Reshaping a minibinder against a PadR family transcriptional regulator

The surface that the binder covered on its target, a bacterial DNA-binding transcriptional regulator of the PadR family, was mostly helical. Target residues F4, A8, L11, L88, L91, A92 and L95 formed a hydrophobic patch. To one side lay a cluster of histidines, H12, H15, H16 and H34, together with Y36, and to the other a C-terminal tail ending in D98, L99 and D100.

I should note that all structures and binding effects here were computed, and only experiments could confirm them.

Target sequence: MREFLRGAVRLHILHHAAEQEIHGAWMTEELARHGYAISPGTLYPTLHRLEAEGLLTSEQRTVDGRVRRVYRATEAGRAALAEDRRALAELARELLPDLD

Starting binder, 80 residues: MSRAEKFLDAIADGKGVNPFESLWLLQSLVMTKLEIMAYEEELRRTSSESRREYLIGMIDFLNRRAAYLKRRLKEIMARQ

A model of the two together, with the target as the first chain:
Amino acid sequence: MREFLRGAVRLHILHHAAEQEIHGAWMTEELARHGYAISPGTLYPTLHRLEAEGLLTSEQRTVDGRVRRVYRATEAGRAALAEDRRALAELARELLPDLD
Amino acid sequence: MSRAEKFLDAIADGKGVNPFESLWLLQSLVMTKLEIMAYEEELRRTSSESRREYLIGMIDFLNRRAAYLKRRLKEIMARQ
């Protein structure tokens, strides 16, 4: 189950980073809006891991008068997101035959 | 093609109205179902009375969560 929770956080990070630049504070608030309270001790290592894997890239930027590290999805990150979407849909077809 | 099948195809392709909420709810429901299955498997192997009581309560709670999430997904599918 812990692997699926990590997969949920990964999926959300990649989704938003593919649509826009994100930073840690914004991502924390976004996850909380969906019912997940994620600690900085979990979120930032996940961002760093995804960047080390080549799925995200980052740079420092001034956002609302503050210096923040902003992330965006790479082409590899977009490909990983597409694979994750397909895997979720396939698993849902197997596990949720009565979704109608 | 059923509404559910069309919805799942849209998820796989990154399409549809409100794709992030749909993706989030679907993943939450799938995770909930997997968690239920894991607890049900443990329950079959567990003889401790207190652990069995805990597992039964968790499975009941998770089944109610799954029903809620499915209702939310059906509402979204009806809008698409």

The binder's second helix made most of the contacts, with F20 and W24 facing the target's histidines and L23, L26, V30, M31 and L34 lying along the hydrophobic patch. Its first and third helices added salt bridges, from D9 to target R93 and from K70 to target D98. Each candidate was made from the incumbent, the best design up to that point, and compared with it.

Incorporating K74L was predicted to leave affinity about the same. In the binder's third helix, K74 had rested against target D100 and hydrogen-bonded to its backbone. Leucine could not make that bond and only grazed the tail, but binder K70 gained a hydrogen bond to the backbone of target D98 and a contact with L99, which may have compensated. The starting design remained the incumbent.

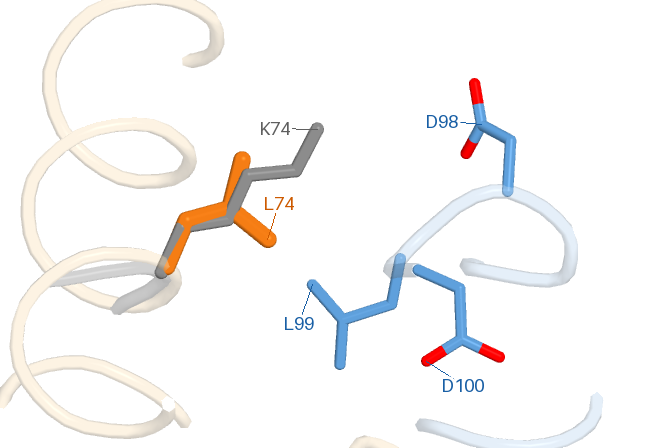
K74L beside target D98, L99 and D100, with the old side chain in gray, the new one in orange and the target's residues in blue. In every panel, a dashed line is a polar contact in that particular model; the text goes by what most predictions agree on, which may be fewer bonds.

The W24A variant was a stronger predicted binder than the incumbent. The tryptophan, on the second helix, had lain against target H12, L31, H34 and Y36 and hydrogen-bonded to the backbone of H34, whereas alanine only brushed H12 and H34. Lost contacts did not explain a gain, although the bulky ring may have carried a cost in fitting there. This candidate became the incumbent.

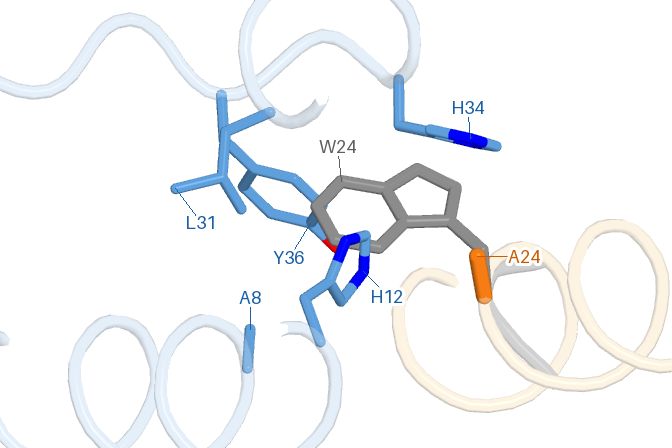
W24A with target A8, H12, L31, H34 and Y36.

Next, S2P/I11Y/L26I was examined, and modelled binding was diminished. Proline gave up the hydrogen bond from binder S2 to target D100, and isoleucine at position 26 kept contact with target L88 but lost A92. The new tyrosine in the first helix reached target R85 and L88. The losses may have outweighed that addition, but no single change could be blamed, and none was kept.

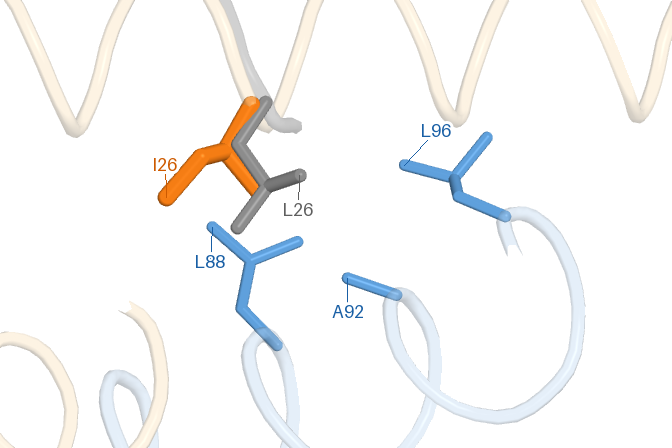
L26I with target L88, A92 and L96.

Taken as a set, L8Y/F20E/L29F appeared to disfavor binding in the predictions. Binder F20 had lain across the target's histidine cluster. Glutamate hydrogen-bonded to H16 and H34 there, but it also brought a negative charge close to target E30, a possible source of repulsion. Binder Y8 reached further along the target's tail and F29 still met L96, while S2 lost its bond to target D100. The incumbent stayed.

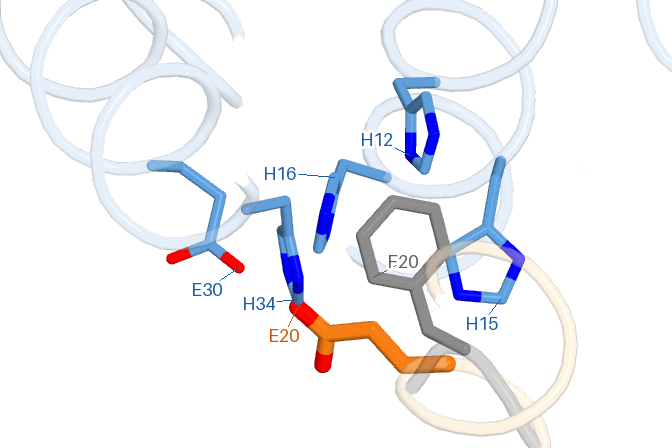
F20E among target H12, H15, H16, E30 and H34.

Modelling G16V/F20H/A24W suggested essentially unchanged binding. Histidine at position 20 hydrogen-bonded to target H16, E30 and H34, and the restored tryptophan again covered H12, L31, H34 and Y36. Binder position 16, in a loop, made no lasting contact as either residue. Elsewhere, binder L23 lost target L11 and binder S28 lost a hydrogen bond to target Y36, so gains and losses may have cancelled. The changes were not carried forward.

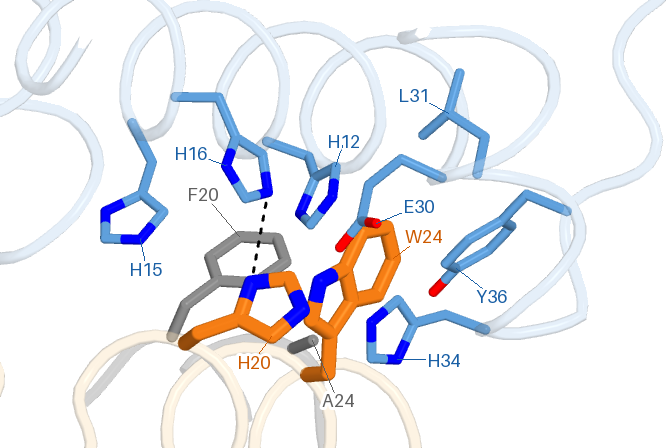
F20H and A24W with target H12, H15, H16, E30, L31, H34 and Y36.

Introducing I11W/G14Q/M31E was predicted to reduce affinity sharply. Binder M31 had sat against the nonpolar target residues F4 and A8, and glutamate instead lay against M1 and F4. Moving a carboxylate out of water into such surroundings is usually costly, which offered a plausible, though unisolated, cause. Closer contact of binder W11 and Q14 with target R85 did not rescue the candidate, and it was dropped.

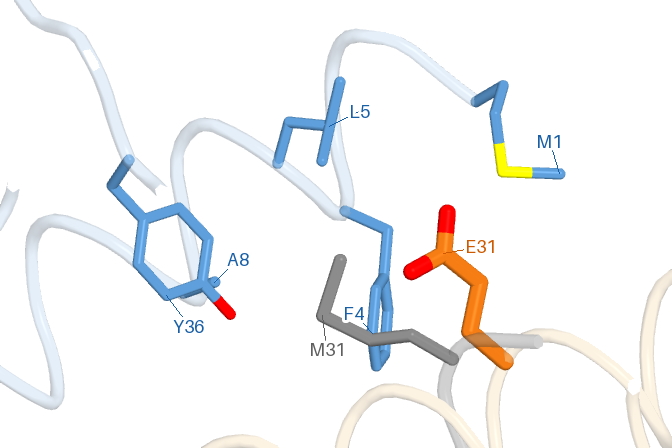
M31E with target M1, F4, L5, A8 and Y36.

The K74R variant was about level with the incumbent in computed binding. Lysine had touched target L99 and hydrogen-bonded to the backbone of D100, while arginine bonded to the backbone of D98 and L99. One long, positive side chain seemed to serve the tail as well as the other, and K74 stayed.

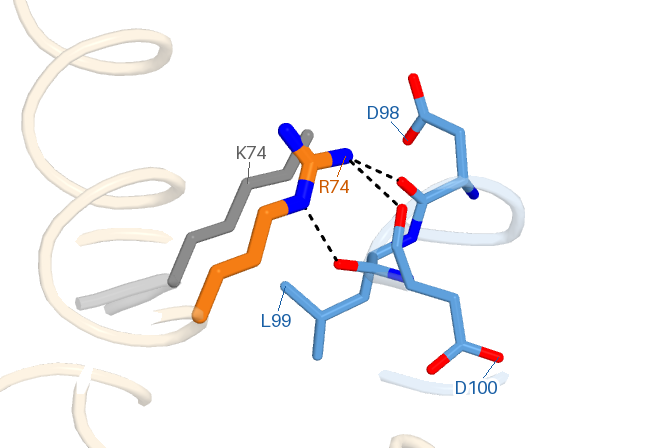
K74R beside target D98, L99 and D100.

When F20T/A24Y/E35M was examined, predicted binding was greatly enhanced. Threonine replaced the broad contact of F20 across the histidines with a hydrogen bond to target H15. Tyrosine filled the space beside target H12, H34 and Y36 and hydrogen-bonded to H16. Methionine at position 35 met target M1, as glutamate had, but offered it a nonpolar partner. Binder L23 also gained contact with target H12 and H15, and binder M31 with Y36. A smaller residue at 20 may have made room for a ring one helical turn away, although the contributions were not separated. All three changes passed into the new incumbent.

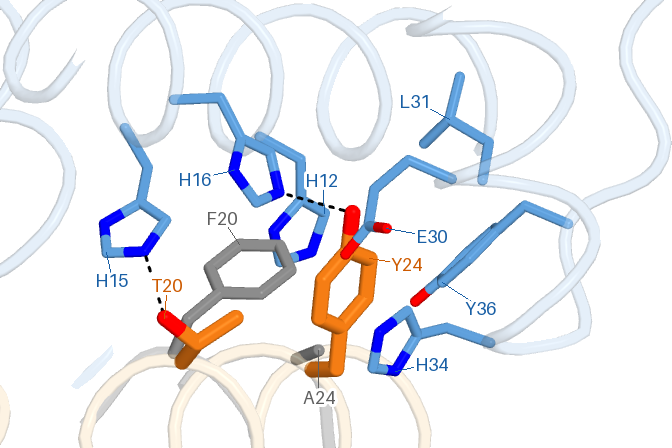
F20T and A24Y with target H12, H15, H16, E30, L31, H34 and Y36.

Taken together, Y24L/S28K/V30I appeared to weaken modelled binding. Leucine preserved the tyrosine's packing partners but could not hydrogen-bond to target H16. Lysine traded the bond from binder S28 to target Y36 for one to the backbone of H34, and isoleucine at 30 added contact with target F4. The loss of the original hydrogen bonds may have mattered more than the added packing. The incumbent was retained.

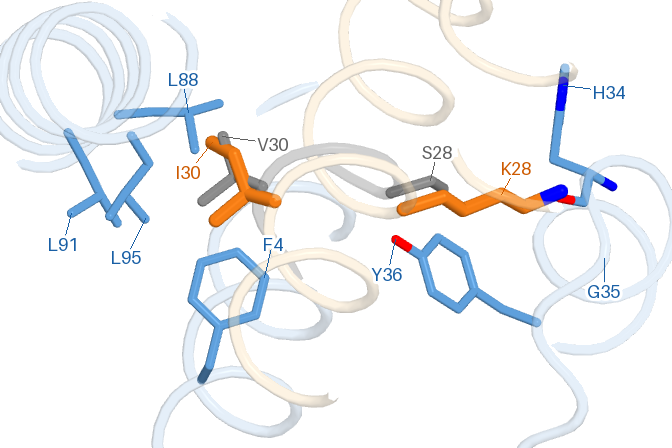
V30I and S28K with target F4, H34, G35, Y36, L88, L91 and L95.

The calculation for I11M/Y24F/K33R suggested poorer binding. Phenylalanine kept the ring contacts at position 24 and added target L31, but without a hydroxyl it lost the bond to H16. Binder M11 gained contact with target R85, L88 and A89, and R33 leaned on target L96 as lysine had. The missing hydroxyl was a reasonable suspect, though the accompanying changes left that unproven. None was adopted.

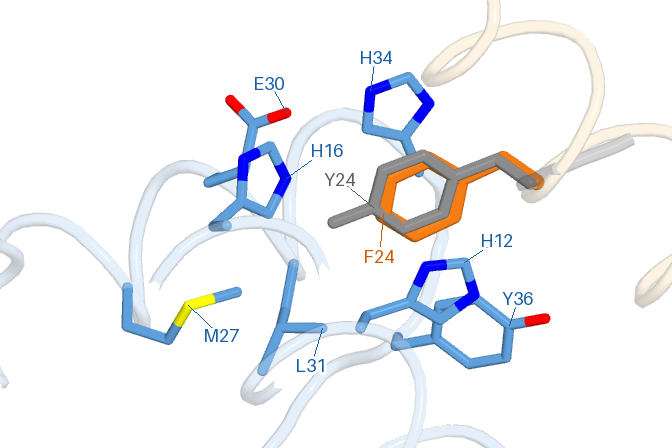
Y24F with target H12, H16, M27, E30, L31, H34 and Y36.

Incorporating T20H was expected to reduce affinity. Histidine kept the threonine's hydrogen bond to target H15, added one to E19 and also touched H16, so the contacts did not account for the decline. Because this change came alone, it did show a predicted preference for threonine over histidine in this setting, and T20 stayed.

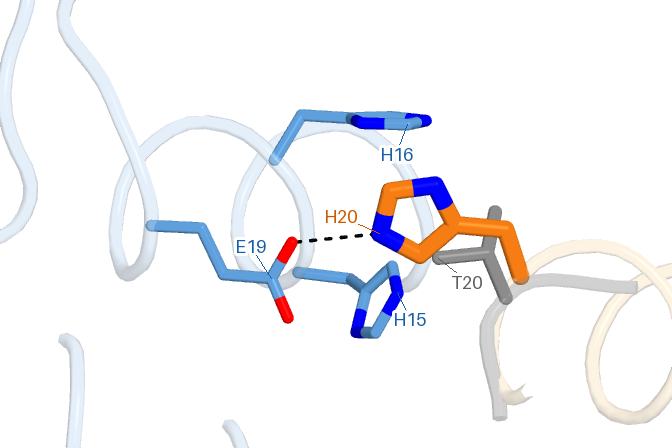
T20H beside target H15, H16 and E19.

The M31V variant was much like the incumbent in predicted binding. The shorter valine held on to target F4 but no longer reached Y36, suggesting that this extra reach was dispensable. Set beside the earlier glutamate candidate, it hinted that nonpolar character mattered more than length at position 31. Methionine was retained.

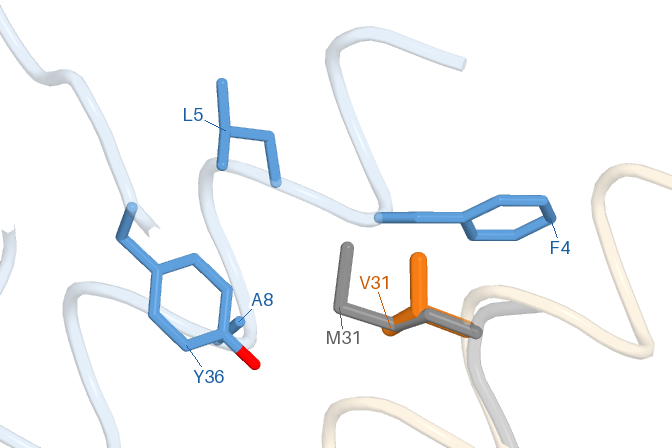
M31V with target F4, L5, A8 and Y36.

Y24R/L26S/L29V was examined next, and computed binding was greatly diminished. Of the tyrosine's target partners, arginine kept only H34. Serine at 26 lost target A92 and put a small polar group against L88, while valine at 29 still met L96. Binder S28 and M31 both lost their hold on target Y36. The second helix had probably been weakened at the histidine cluster and the hydrophobic patch at once, and the candidate was set aside.

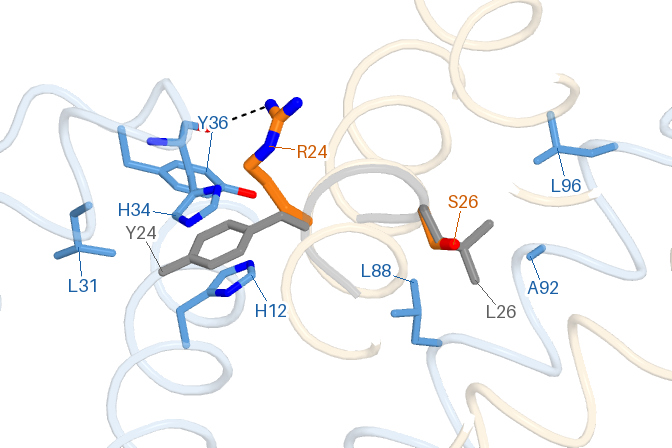
Y24R and L26S with target H12, L31, H34, Y36, L88, A92 and L96.

Taken on its own, L23F appeared to disfavor binding strongly in the model. Binder L23 had nestled against target L11, H12 and H15, and phenylalanine kept these neighbors while extending to R85 and L88. The contacts alone did not explain so large a drop. One reading was that the rigid ring was too big for a space that leucine already filled well. Leucine stayed.

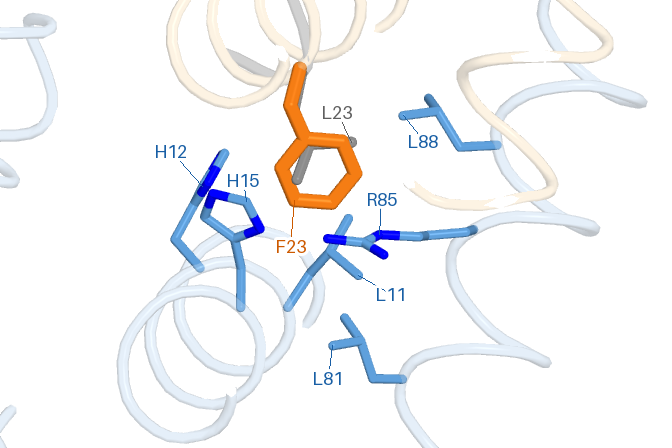
L23F with target L11, H12, H15, L81, R85 and L88.

Modelling L8F/D9S/Y39R suggested little change in binding. Serine removed the salt bridge from binder D9 to target R93, but binder E5, a turn away on the first helix, formed one in its place and may have covered the loss. Phenylalanine at 8 added contact with target L96 and L99. Position 39 went from grazing target M1 to having no stable partner. The incumbent was kept.

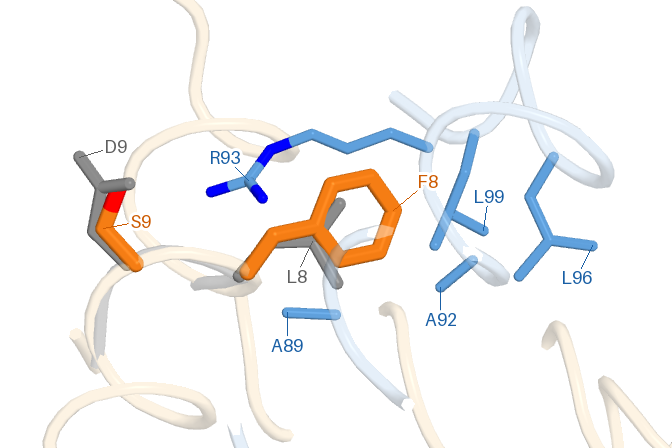
L8F and D9S with target A89, A92, R93, L96 and L99.

Introducing Y24Q/Q27H/L73W was predicted to reduce affinity severely. Glutamine at 24 hydrogen-bonded to target H34 but lost H12 and H16. Histidine at 27 formed a bond to target Y36, while binder S28 and M31 lost their contacts with it. In the third helix, W73 settled against target L99 and D100, and binder K74 lost its bond to the tail. Disruption around the histidines and Y36 was a plausible cause, and the changes were discarded.

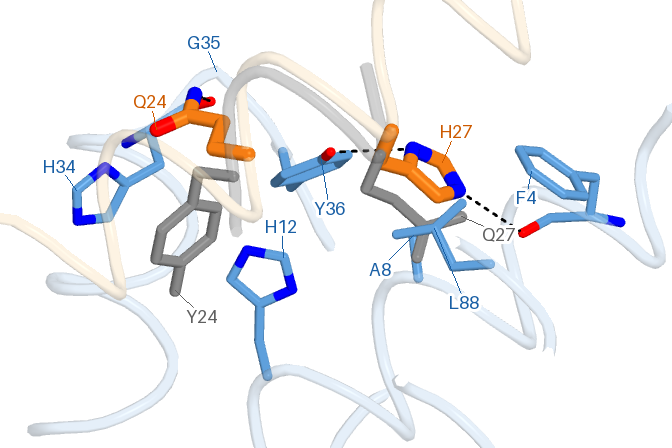
Y24Q and Q27H with target F4, A8, H12, H34, G35, Y36 and L88.

The Y39A/K70S/K74R variant was comparable to the incumbent in predicted binding. Serine removed the salt bridge from binder K70 to target D98, and arginine at 74 bonded to the backbone of D98 instead of D100. Alanine at 39 gave up only a glancing contact with target M1. The salt bridge seemed either to contribute little or to be replaceable, and the incumbent stood.

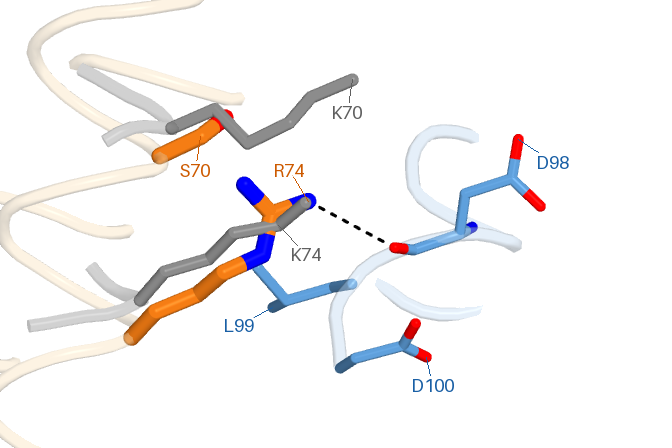
K74R and K70S beside target D98, L99 and D100.

The best design overall carried F20T/W24Y/E35M relative to the start, with position 24 having passed through alanine. Its predicted binding was far better than that of the starting design, and its interface was modelled with confidence.

Final binder: MSRAEKFLDAIADGKGVNPTESLYLLQSLVMTKLMIMAYEEELRRTSSESRREYLIGMIDFLNRRAAYLKRRLKEIMARQ

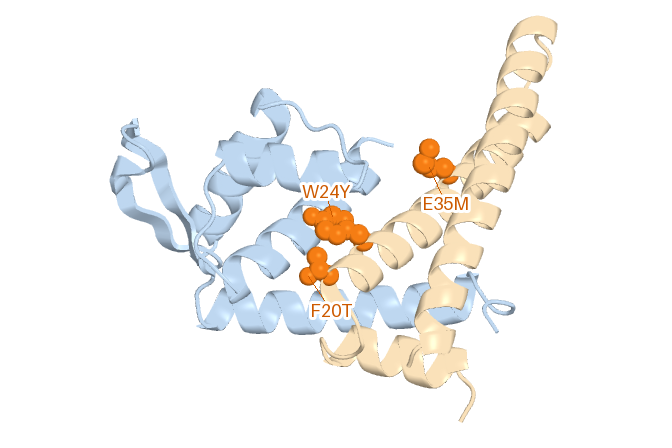
The whole final complex, with the target in pale blue, the binder in pale orange and the side chains that differ from the start as orange spheres.

The predictions favored a binder whose second helix matched both kinds of surface on this target. At the histidine cluster, they favored a small hydrogen-bonding threonine at binder position 20, leucine at 23, and a tyrosine at 24 that could lie against target H12, H34 and Y36 while bonding to H16. Binder S28 added a bond to target Y36. Along the hydrophobic surface, the favored design had nonpolar side chains at 26, 29, 30, 31, 34, 35 and 37, with either methionine or valine acceptable at 31. The charged binder residues at 9, 70 and 74 were more forgiving.

The predictions argued against phenylalanine at 23 and against replacing T20 with histidine, each tested alone. Less directly, because the changes came in groups, they argued against glutamate at 20 or 31, serine at 26 and every replacement tried for Y24. Additional contacts often brought no predicted gain, and the size and chemistry of each side chain seemed to matter more than how much of the target it touched.